# Reading an antibody interface on a YopX domain protein, one side chain at a time

The antibody covers a patch of strands and adjoining loops on a YopX protein domain-containing protein from Acidaminococcus, a surface where aromatic side chains mingle with charged and polar ones. Every structure and effect described here is a prediction, and none rests on a binding measurement.

Target: MQQGLYRGFCRKCGVWVEGNLIQGFHGEKYILDNDPDDDYYHGLHPVAPESVGKYSGFDTLGETLYGGDICKDQNGYMGLVLYNKESGTWVWIREDGEIYRLADVFNNLAFYDTLFEESEEGPTSKLIKSLMEKGILEDVTEGGEQ

Starting antibody Fv: VH: DVQLQESGPSLVKPSQTLSLTCSVTGDSVISGVWSWIRKFPGNRLEYMGYVTSRGNTYYNPSLKSRISITRDTSKNQYYLDLNSVTTEDTATYYCANRFLEYWGQGTLVTVSA VL: DIVLTQSPATLSVTPGNSVSLSCRASQSVENALHWYQQKSHESPRLLIKAAKTLESGIPSRFSGSGSGTDFTLSINSVETEDFGMYFCQQTLLFKTTFGGGTKLEIK

A model of the two together, with the target as the first chain:
């Protein structure tokens, strides 16, 4: 059984970090990594709250997939990795609105981008707008959850 | 708009290292996946490899011991190093995203004594 | 490795006529086949993904067909800006390879 892992963007560090999520009382978020070579004090990194995504439990092509990640299939169709609370499963929601269980398709996906600070006219923003117009997504304010 | 621009030497001597820079604007190299492609004389294309937002790399097995792709997030740039070049490495080199949706303009590198 | 064979190597056409460019794969790539255009002094541009899906901003005179091993890019009523190189690319299991290209030139 996979441990709950998170990724987040550390603005101060300029990098993505992975580890355990620690939440402050006012919405602050930190990720404690376990990298023994990390020169940050005790490995604790402040992260942008909107960048935080939960590990889906699936990897593809040596790349870990988190909620809020965007992947393409081998045909070039784009989709979003999310946890579906209603079904209790991780899903990949394709740009045409088709919904797949992530467990069934992860080996056919490749990482494209992470939903964080997207250009308004970029392909990831177009994906999100399309899925919202179809009624599949509502307020996507933090990565990883519907 | 995402824009990519290659820079580096146009002439490299055999046995040296070819080093190229891709400058990215309109997106951040710490987001997404960034790749290098080359086109040989005669128009054959070769996908060379990529680096991911999390620092993982893929290298084409034909290049495996000679290629390195790295990033500098403070400059929003990523790099190609190709070691021990020969005249057969003469090509136009392009930076692009992983899925080849955005391409740089390309830079011709000639390997010649 | 999956080999993509493009034919013809060169295709001469008078503007206004229609053409078809062939890409054959050495084994099935299902629908994981994509078409690129490279005009003189420009970088490649994606035209069609997944054999037949036209990319945004690409003129409707371009179309793709086929599946498995035999694929076709069609251009109805070729325009002067269409001359250049055309490449197919396959991405089955993300093990990308390219075809050798077809040069489209004015007759």
């Amino acid at each position: 059984m996979q441990q709950g892992l998170y990724r987040g963007f550390c603005r101060k560090c300029g990098v993505w970090v992975e580890g355990n999520l620690i939440q402050g009382f006012h919405g602050e978020k930190y990720i404690l990594d376990n990298d023994p070579d990390d020169d940050y004090y005790h490995g604790l990194h402040p992260v942008a709250p909107e960048s935080v995504g939960k590990y889906s439990g699936f990897d593809t092509l040596g790349e870990t997939l988190y909620g809020g990640d965007i992947c393409k299939d081998q045909n070039g169709y784009m989709g979003l990795v999310l946890y579906n609370k209603e079904s209790g499963t991780w899903v990949w929601i394709r740009e045409d609105g088709e919904i797949y269980r992530l467990a069934d398709v992860f080996n056919n996906l490749a990482f494209y981008d992470t939903l964080f600070e997207e250009s308004e006219e970029g392909p990831t923003s177009k994906l999100i707008k399309s899925l919202m117009e179809k009624g599949i997504l509502e307020d996507v304010t933090e990565g990883g959850e519907q | 708009d995402v824009q990519l621009q290659e820079s580096g030497p146009s002439l490299v001597k055999p046995s040296q290292t070819l080093s190229l820079t891709c400058s990215v604007t309109g997106d951040s190299v710490i987001s997404g996946v960034w790749s290098w492609i080359r086109k040989f004389p005669g128009n054959r294309l070769e996908y060379m490899g990529y680096v991911t937002s999390r620092g993982n790399t893929y290298y084409n097995p034909s290049l495996k011991s000679r290629i390195s792709i790295t990033r500098d997030t403070s400059k929003n740039q990523y790099y190609l190093d190709l070691n021990s070049v020969t005249t057969e490495d003469t090509a136009t080199y392009y930076c692009a995203n992983r899925f080849l949706e955005y391409w740089g303009q390309g830079t011709l590198v000639t390997v010649s004594a | 490795d999956i080999v993509l064979t493009q034919s013809p190597a060169t295709l001469s056409v008078t503007p206004g006529n229609s053409v078809s460019l062939s890409c054959r794969a050495s084994q099935s790539v299902e629908n994981a086949l994509h078409w690129y255009q490279q005009k003189s002094h420009e970088s490649p541009r994606l035209l069609i993904k997944a054999a037949k899906t036209l990319e945004s901003g690409i003129p409707s005179r371009f179309s793709g067909s086929g599946s498995g091993t035999d694929f076709t890019l069609s251009i109805n009523s070729v325009e002067t800006e269409d001359f250049g190189m055309y490449f197919c690319q396959q991405t089955l299991l993300f093990k990308t390879t390219f075809g050798g290209g077809t040069k489209l030139e004015i007759k």

Numbering is sequential along each chain. Each round is compared with the baseline, meaning the best design so far.

## The heavy-chain loops and the target's strands

Round 1 makes the heavy-chain substitutions T52K/N56T/F99Q. T52 and N56 only graze the target's E63 and G62, while F99, in CDR-H3, rests against target K72, A110 and Y112. Predicted affinity falls sharply. The complex cannot be modelled with confidence, so there are no new contacts to inspect. Trading a well-seated ring for a polar amide is the obvious suspect, but this round cannot separate it from the other two substitutions.

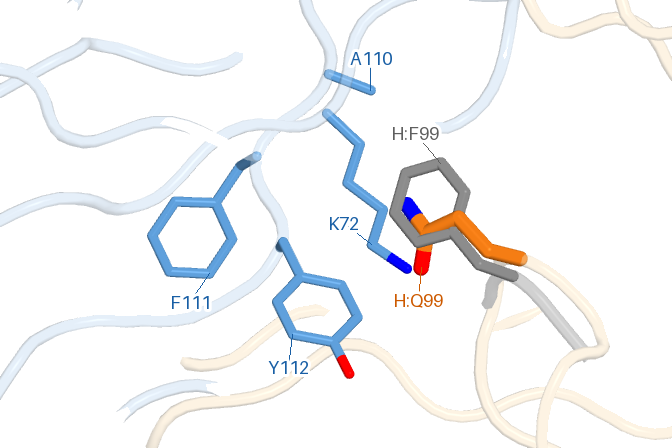
Heavy-chain F99Q beside target K72, A110, F111 and Y112, with the old side chain in gray, the new one in orange and target residues in blue. The close-ups each come from a single predicted structure, whose polar contacts are dashed; a bond that most other predictions lack is treated as absent in the text.

Round 2 tries heavy-chain D27A in CDR-H1, where the aspartate sits close to the target's D113. The result is a predicted gain, and D27A enters the baseline. Alanine makes no lasting contact with the target, so the benefit probably comes from removing repulsion between neighbouring carboxylates. An interface can improve without acquiring a new bond.

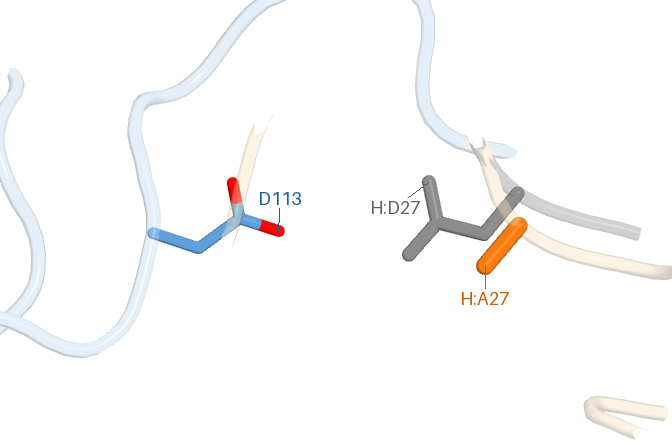
Heavy-chain D27A, shown with target D113.

In round 3, heavy-chain Y50T replaces a CDR-H2 tyrosine that hydrogen-bonds to target E63. Predicted affinity falls, and the tyrosine stays. Threonine also has a hydroxyl, but apparently on too short a stalk to reach the target. Heavy-chain G32 also loses its backbone hydrogen bond to target D113, and light-chain K49 its salt bridge with target E95, suggesting a wider shift in fit.

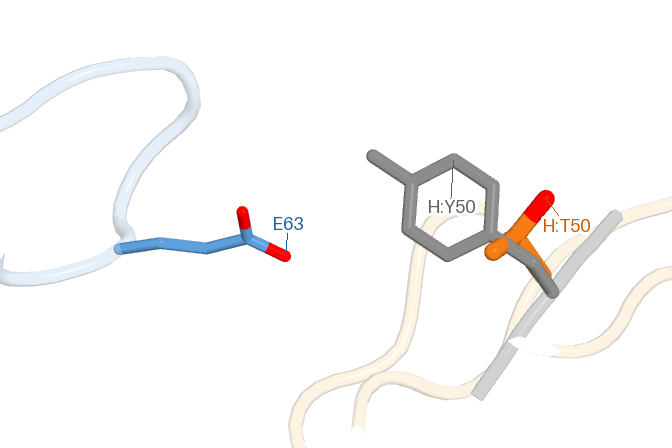
Heavy-chain Y50T, shown with target E63.

Round 4 combines heavy-chain F99I/Y102Q with light-chain E30D. In the baseline, F99 lies against target K72, A110, F111 and Y112, Y102 brushes target Y112 and P123, and E30 hydrogen-bonds to target Q74. This brings a large predicted loss. No reliable binding arrangement emerges. Isoleucine is hydrophobic, but its branched shape may be a poor stand-in for a flat ring, though the other substitutions could share the blame.

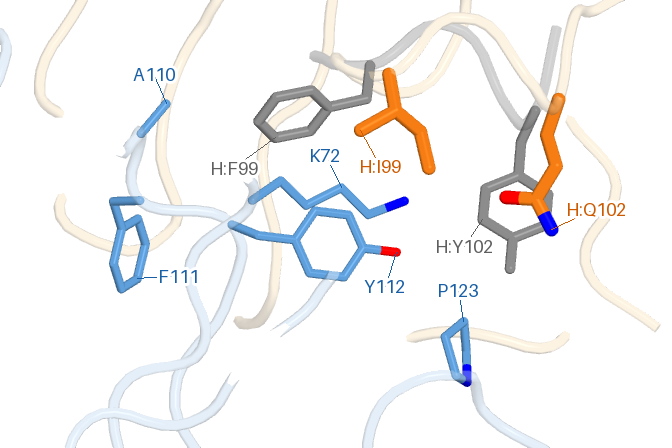
Heavy-chain F99I/Y102Q, shown with target K72, A110, F111, Y112 and P123.

Round 5 shortens an acid with heavy-chain E101D. The glutamate forms a salt bridge with target K72 and both hydrogen-bonds to and leans against target Y112. Predicted affinity is essentially unchanged, so the baseline keeps E101. Aspartate preserves all these interactions, and heavy-chain Y102 settles against target P123. The carboxylate seems to matter more here than the exact length of its tether.

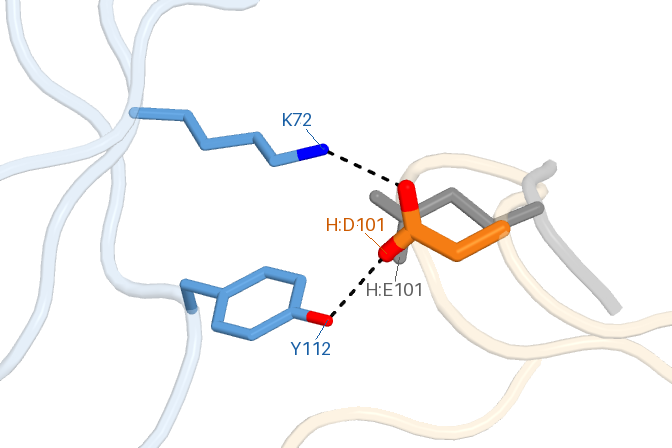
Heavy-chain E101D, shown with target K72 and Y112.

## CDR-L3 and CDR-H3

Round 6 tests light-chain F94I. This CDR-L3 phenylalanine nestles among target L61, D73, Q74, N108, L109 and A110. Predicted affinity drops steeply. Isoleucine keeps no consistent contact there, and light-chain L93 loses its backbone hydrogen bond to target Q74. New hydrogen bonds from heavy-chain T52 and N56 do not compensate. The site probably needs the reach and broad face of the ring, which hydrophobicity alone cannot supply.

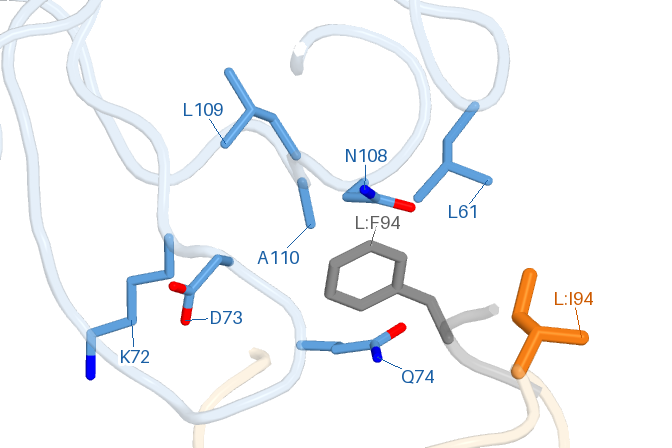
Light-chain F94I, shown with target L61, K72, D73, Q74, N108, L109 and A110.

Round 7 makes heavy-chain F99M on its own, replacing the ring that lies against target K72, A110, F111 and Y112. The predicted loss is large. Methionine still meets K72 and Y112 but gives up A110 and F111. A slender, flexible chain seems unable to fill the space, and this time the effect belongs to position 99 alone.

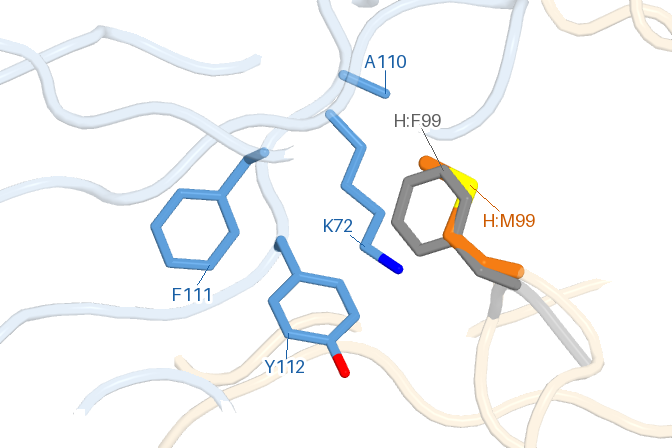
Heavy-chain F99M, shown with target K72, A110, F111 and Y112.

Round 8 is light-chain L92I, at a leucine that only skims target Q74. There is no appreciable predicted gain or loss, and the baseline stands. Isoleucine sits more snugly against Q74, but light-chain E30 loses its hydrogen bond to the same residue. The two effects may cancel, or both may simply be minor.

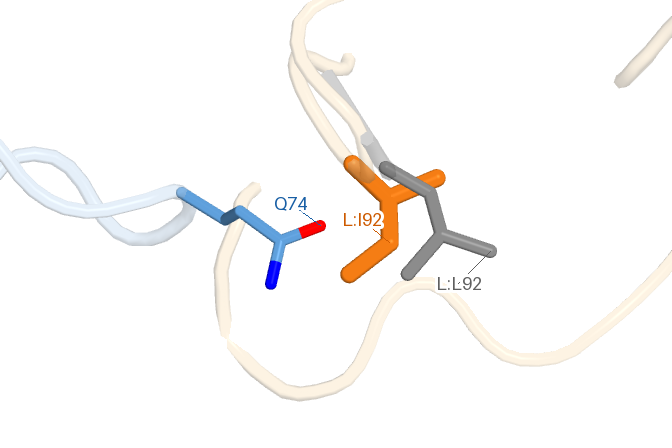
Light-chain L92I, shown with target Q74.

With round 9 comes heavy-chain F99L, another replacement for the ring contacting target K72, A110, F111 and Y112. Predicted affinity falls a long way. Leucine holds on only to K72, and nearby heavy-chain E101 loses its hydrogen bond and packing with target Y112. Added CDR-H2 contacts do not rescue the design. Taken together, the variants at 99 suggest that the ring both fills its own site and helps position its neighbours.

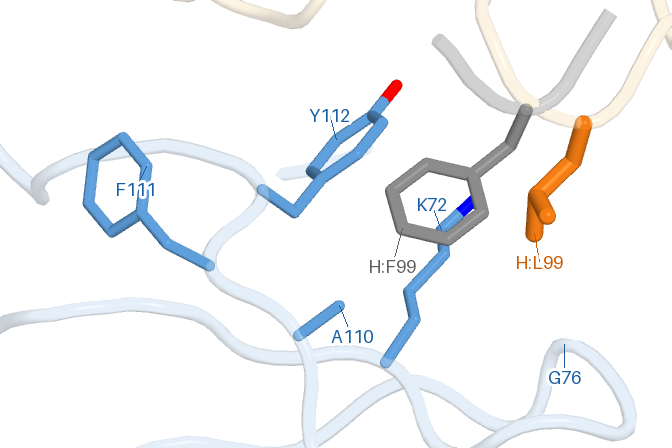
Heavy-chain F99L, shown with target K72, G76, A110, F111 and Y112.

Round 10 reverses a charge with heavy-chain R98E. The arginine makes a salt bridge with target E63 and a hydrogen bond to the backbone of target F111. A large predicted loss follows, and R98 stays. Glutamate makes neither interaction and merely brushes target K72, A110 and Y112, while heavy-chain I30 loses its hold on target F9 and W16. The likely reason is that an acid can neither pair with E63 nor donate to a backbone carbonyl.

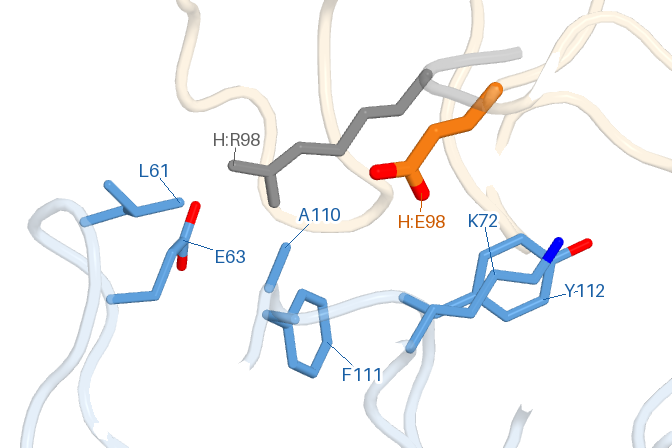
Heavy-chain R98E, shown with target L61, E63, K72, A110, F111 and Y112.

## CDR-H1, CDR-H2 and their surroundings

Round 11 introduces heavy-chain S31F, where the baseline serine makes only glancing contact with target W16 and D113. Predicted affinity holds about level, so the substitution is not kept. The new ring does lie against target W16 and F116, and the contacts do not explain why this brings no benefit.

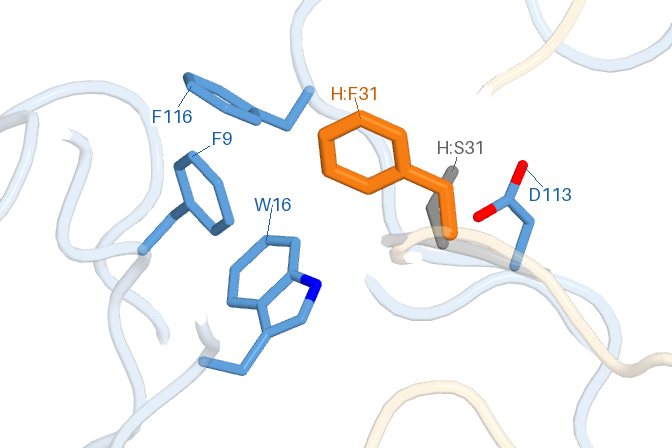
Heavy-chain S31F, shown with target F9, W16, D113 and F116.

Round 12 tries heavy-chain S31R at that same serine, lightly touching target W16 and D113. Predicted affinity rises, and S31R joins D27A in the baseline. Arginine forms a salt bridge with target D113, stretches along target E117 and E118, and hydrogen-bonds to target T124 and the backbone of target T114 and F116. Heavy-chain I30 also gains contact with F116. Given the phenylalanine result, positive charge and hydrogen-bond donors probably suit this acidic stretch better than bulk alone.

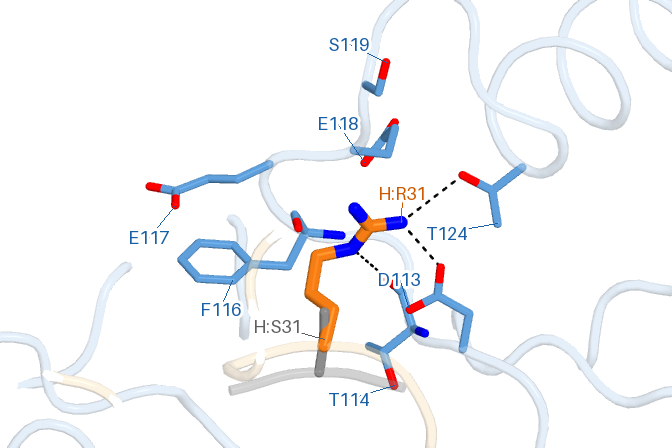
Heavy-chain S31R, shown with target D113, T114, F116, E117, E118, S119 and T124.

Round 13 bundles heavy-chain V33A/R54Y/Y58D. V33 rests against target F111 and Y112, and Y58 has no persistent target contact. R54 forms salt bridges with target E63 and D69, hydrogen-bonds to the backbone of target T64 and lies against target W16 and F111, but it also sits near the positive target R7. Together they give a predicted gain, and all three are carried forward.

Y54 hydrogen-bonds to target R7, D69 and T114 and fits against target R7, W16, Y66, D69 and F111. A33 only grazes target Y112, and D58 stays clear of the target. Heavy-chain Y50 and R98 re-engage target E63, while heavy-chain R31 gives up its bonds to target T114 and T124. A neutral ring with a hydroxyl plausibly suits this mix of aromatics and opposite charges, and it removes the repulsion from R7. Still, no variant isolates R54Y, so the credit goes to the set.

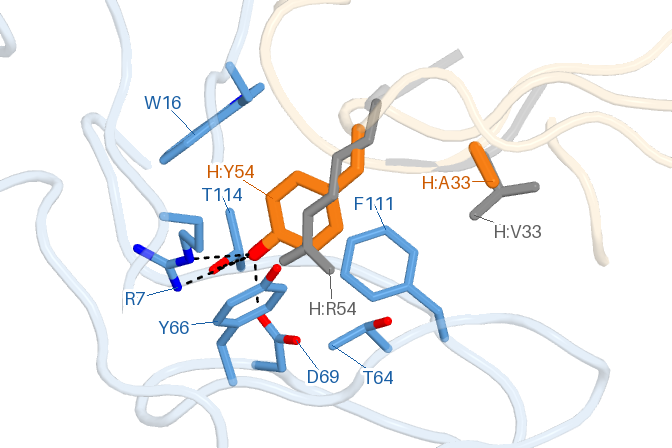
Heavy-chain R54Y/V33A, shown with target R7, W16, T64, Y66, D69, F111 and T114.

Round 14 joins heavy-chain I30H/Y102I with light-chain L93Q. I30 lies against target F9 and F116, with a backbone hydrogen bond to target W16. Y102 just reaches target P123, and L93 skims target L61 and Q74. The combination is a predicted loss and is dropped. H30 keeps F9 and the backbone bond but loses F116, while I102 and Q93 make no regular contact. Heavy-chain R31 also stops packing against F116, and light-chain F94 slips from target D73 and Q74. Looser packing in both chains is a reasonable explanation, though no one substitution can be singled out.

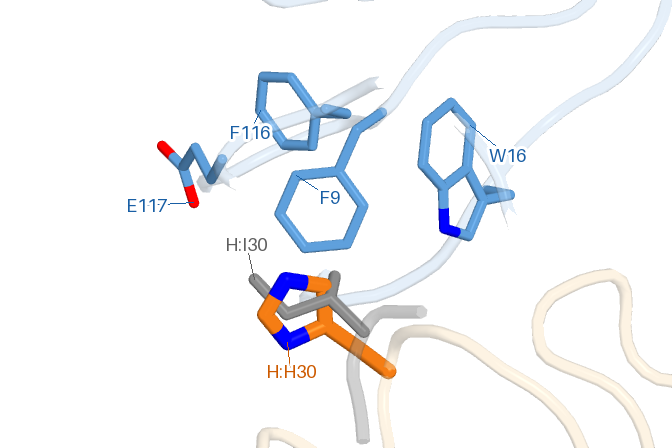
Heavy-chain I30H, shown with target F9, W16, F116 and E117.

## The interface around target Q74 and D113

Round 15 enlarges a CDR-L3 residue with light-chain T91Y. The threonine is only in marginal contact with target Q74. Predicted affinity hardly moves, leaving the baseline as it is. Tyrosine lies against Q74 and hydrogen-bonds to its backbone, but perhaps these contacts only repay the cost of stripping water from polar groups.

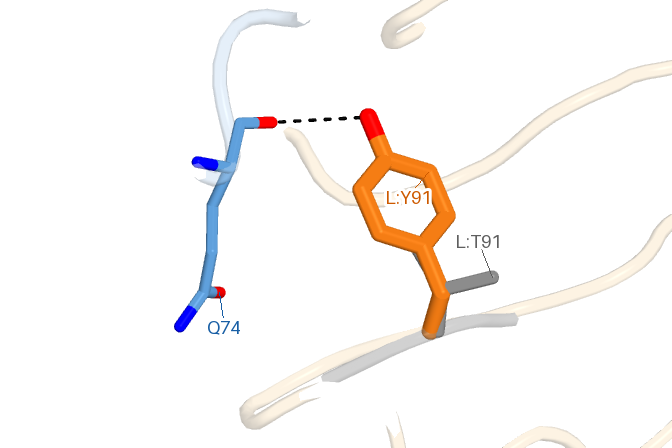
Light-chain T91Y, shown with target Q74.

Round 16 makes heavy-chain G32Y, at a glycine whose backbone hydrogen-bonds to target D113. Predicted affinity goes down, and glycine is retained. Tyrosine keeps the backbone bond and adds packing against target Y112 and D113. However, heavy-chain R31 next door loses its backbone-directed hydrogen bond to target F116 and its packing with F116 and E118. The ring may crowd the arginine or reshape the loop, costing more than it adds.

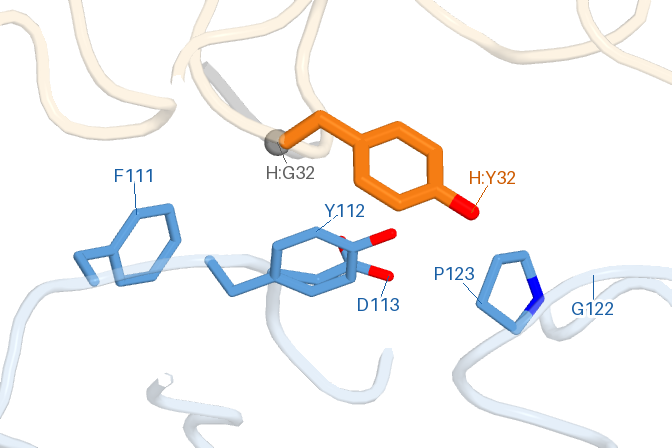
Heavy-chain G32Y, shown with target F111, Y112, D113, G122 and P123.

Round 17 tests light-chain T91Q, again replacing the threonine that skims target Q74. Predicted affinity stays about where it was, and T91 remains. Glutamine makes only faint contact with target D73, Q74 and G76. With threonine, tyrosine and glutamine performing alike, this side chain appears to contribute little.

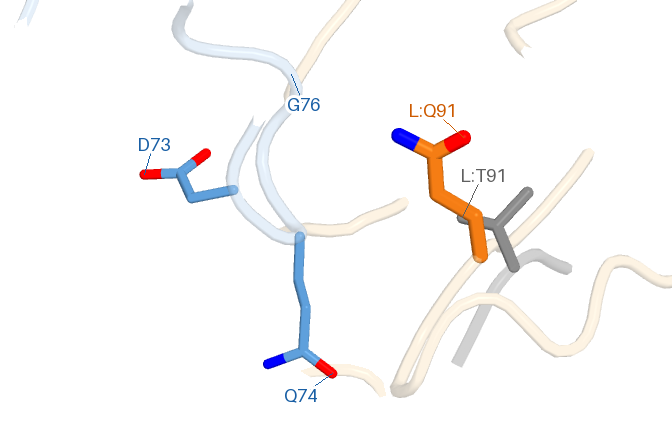
Light-chain T91Q, shown with target D73, Q74 and G76.

## What this target wants from a binder

The best design overall is the baseline from round 13, carrying heavy-chain D27A/S31R/V33A/R54Y/Y58D and an unchanged light chain. Its interface is modelled with confidence, and its predicted affinity is far above that of the starting antibody.

Final Fv: VH: DVQLQESGPSLVKPSQTLSLTCSVTGASVIRGAWSWIRKFPGNRLEYMGYVTSYGNTDYNPSLKSRISITRDTSKNQYYLDLNSVTTEDTATYYCANRFLEYWGQGTLVTVSA VL: DIVLTQSPATLSVTPGNSVSLSCRASQSVENALHWYQQKSHESPRLLIKAAKTLESGIPSRFSGSGSGTDFTLSINSVETEDFGMYFCQQTLLFKTTFGGGTKLEIK

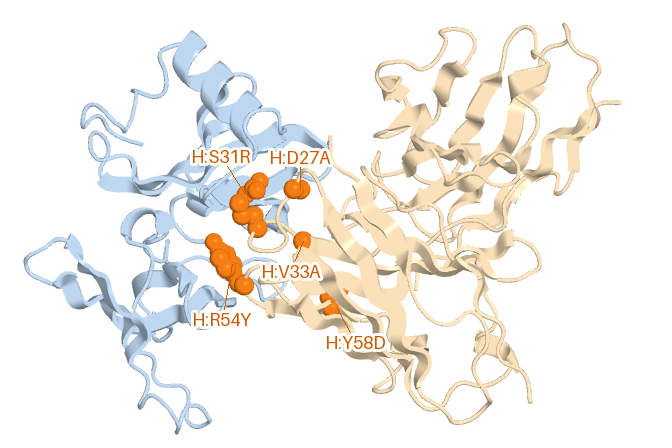
The whole final complex, with the target in pale blue, the binder in pale orange and side chains that differ from the start as orange spheres.

The predictions favor an interface anchored by phenylalanines: heavy-chain F99 against target K72, A110 and Y112, and light-chain F94 among target L61, D73, Q74 and N108 to A110. None of the aliphatic replacements tried can stand in for them.

Around these rings, the models favor matched charges and hydrogen bonds. Heavy-chain R98 and Y50 serve target E63, either acid at heavy-chain 101 pairs with target K72, and heavy-chain R31 meets target D113 and the acidic loop beyond it. Heavy-chain Y54 looks well suited to the site around target R7, W16 and D69, and heavy-chain I30 to target F9 and F116, although both were tested only in combinations.

The predictions argue against an acid at heavy-chain 27 or 98, a short side chain at heavy-chain 50, and a bulky one in place of heavy-chain G32. Light-chain 91 and 92 tolerate the substitutions tried, but extra contact with target Q74 from those positions earns no predicted gain.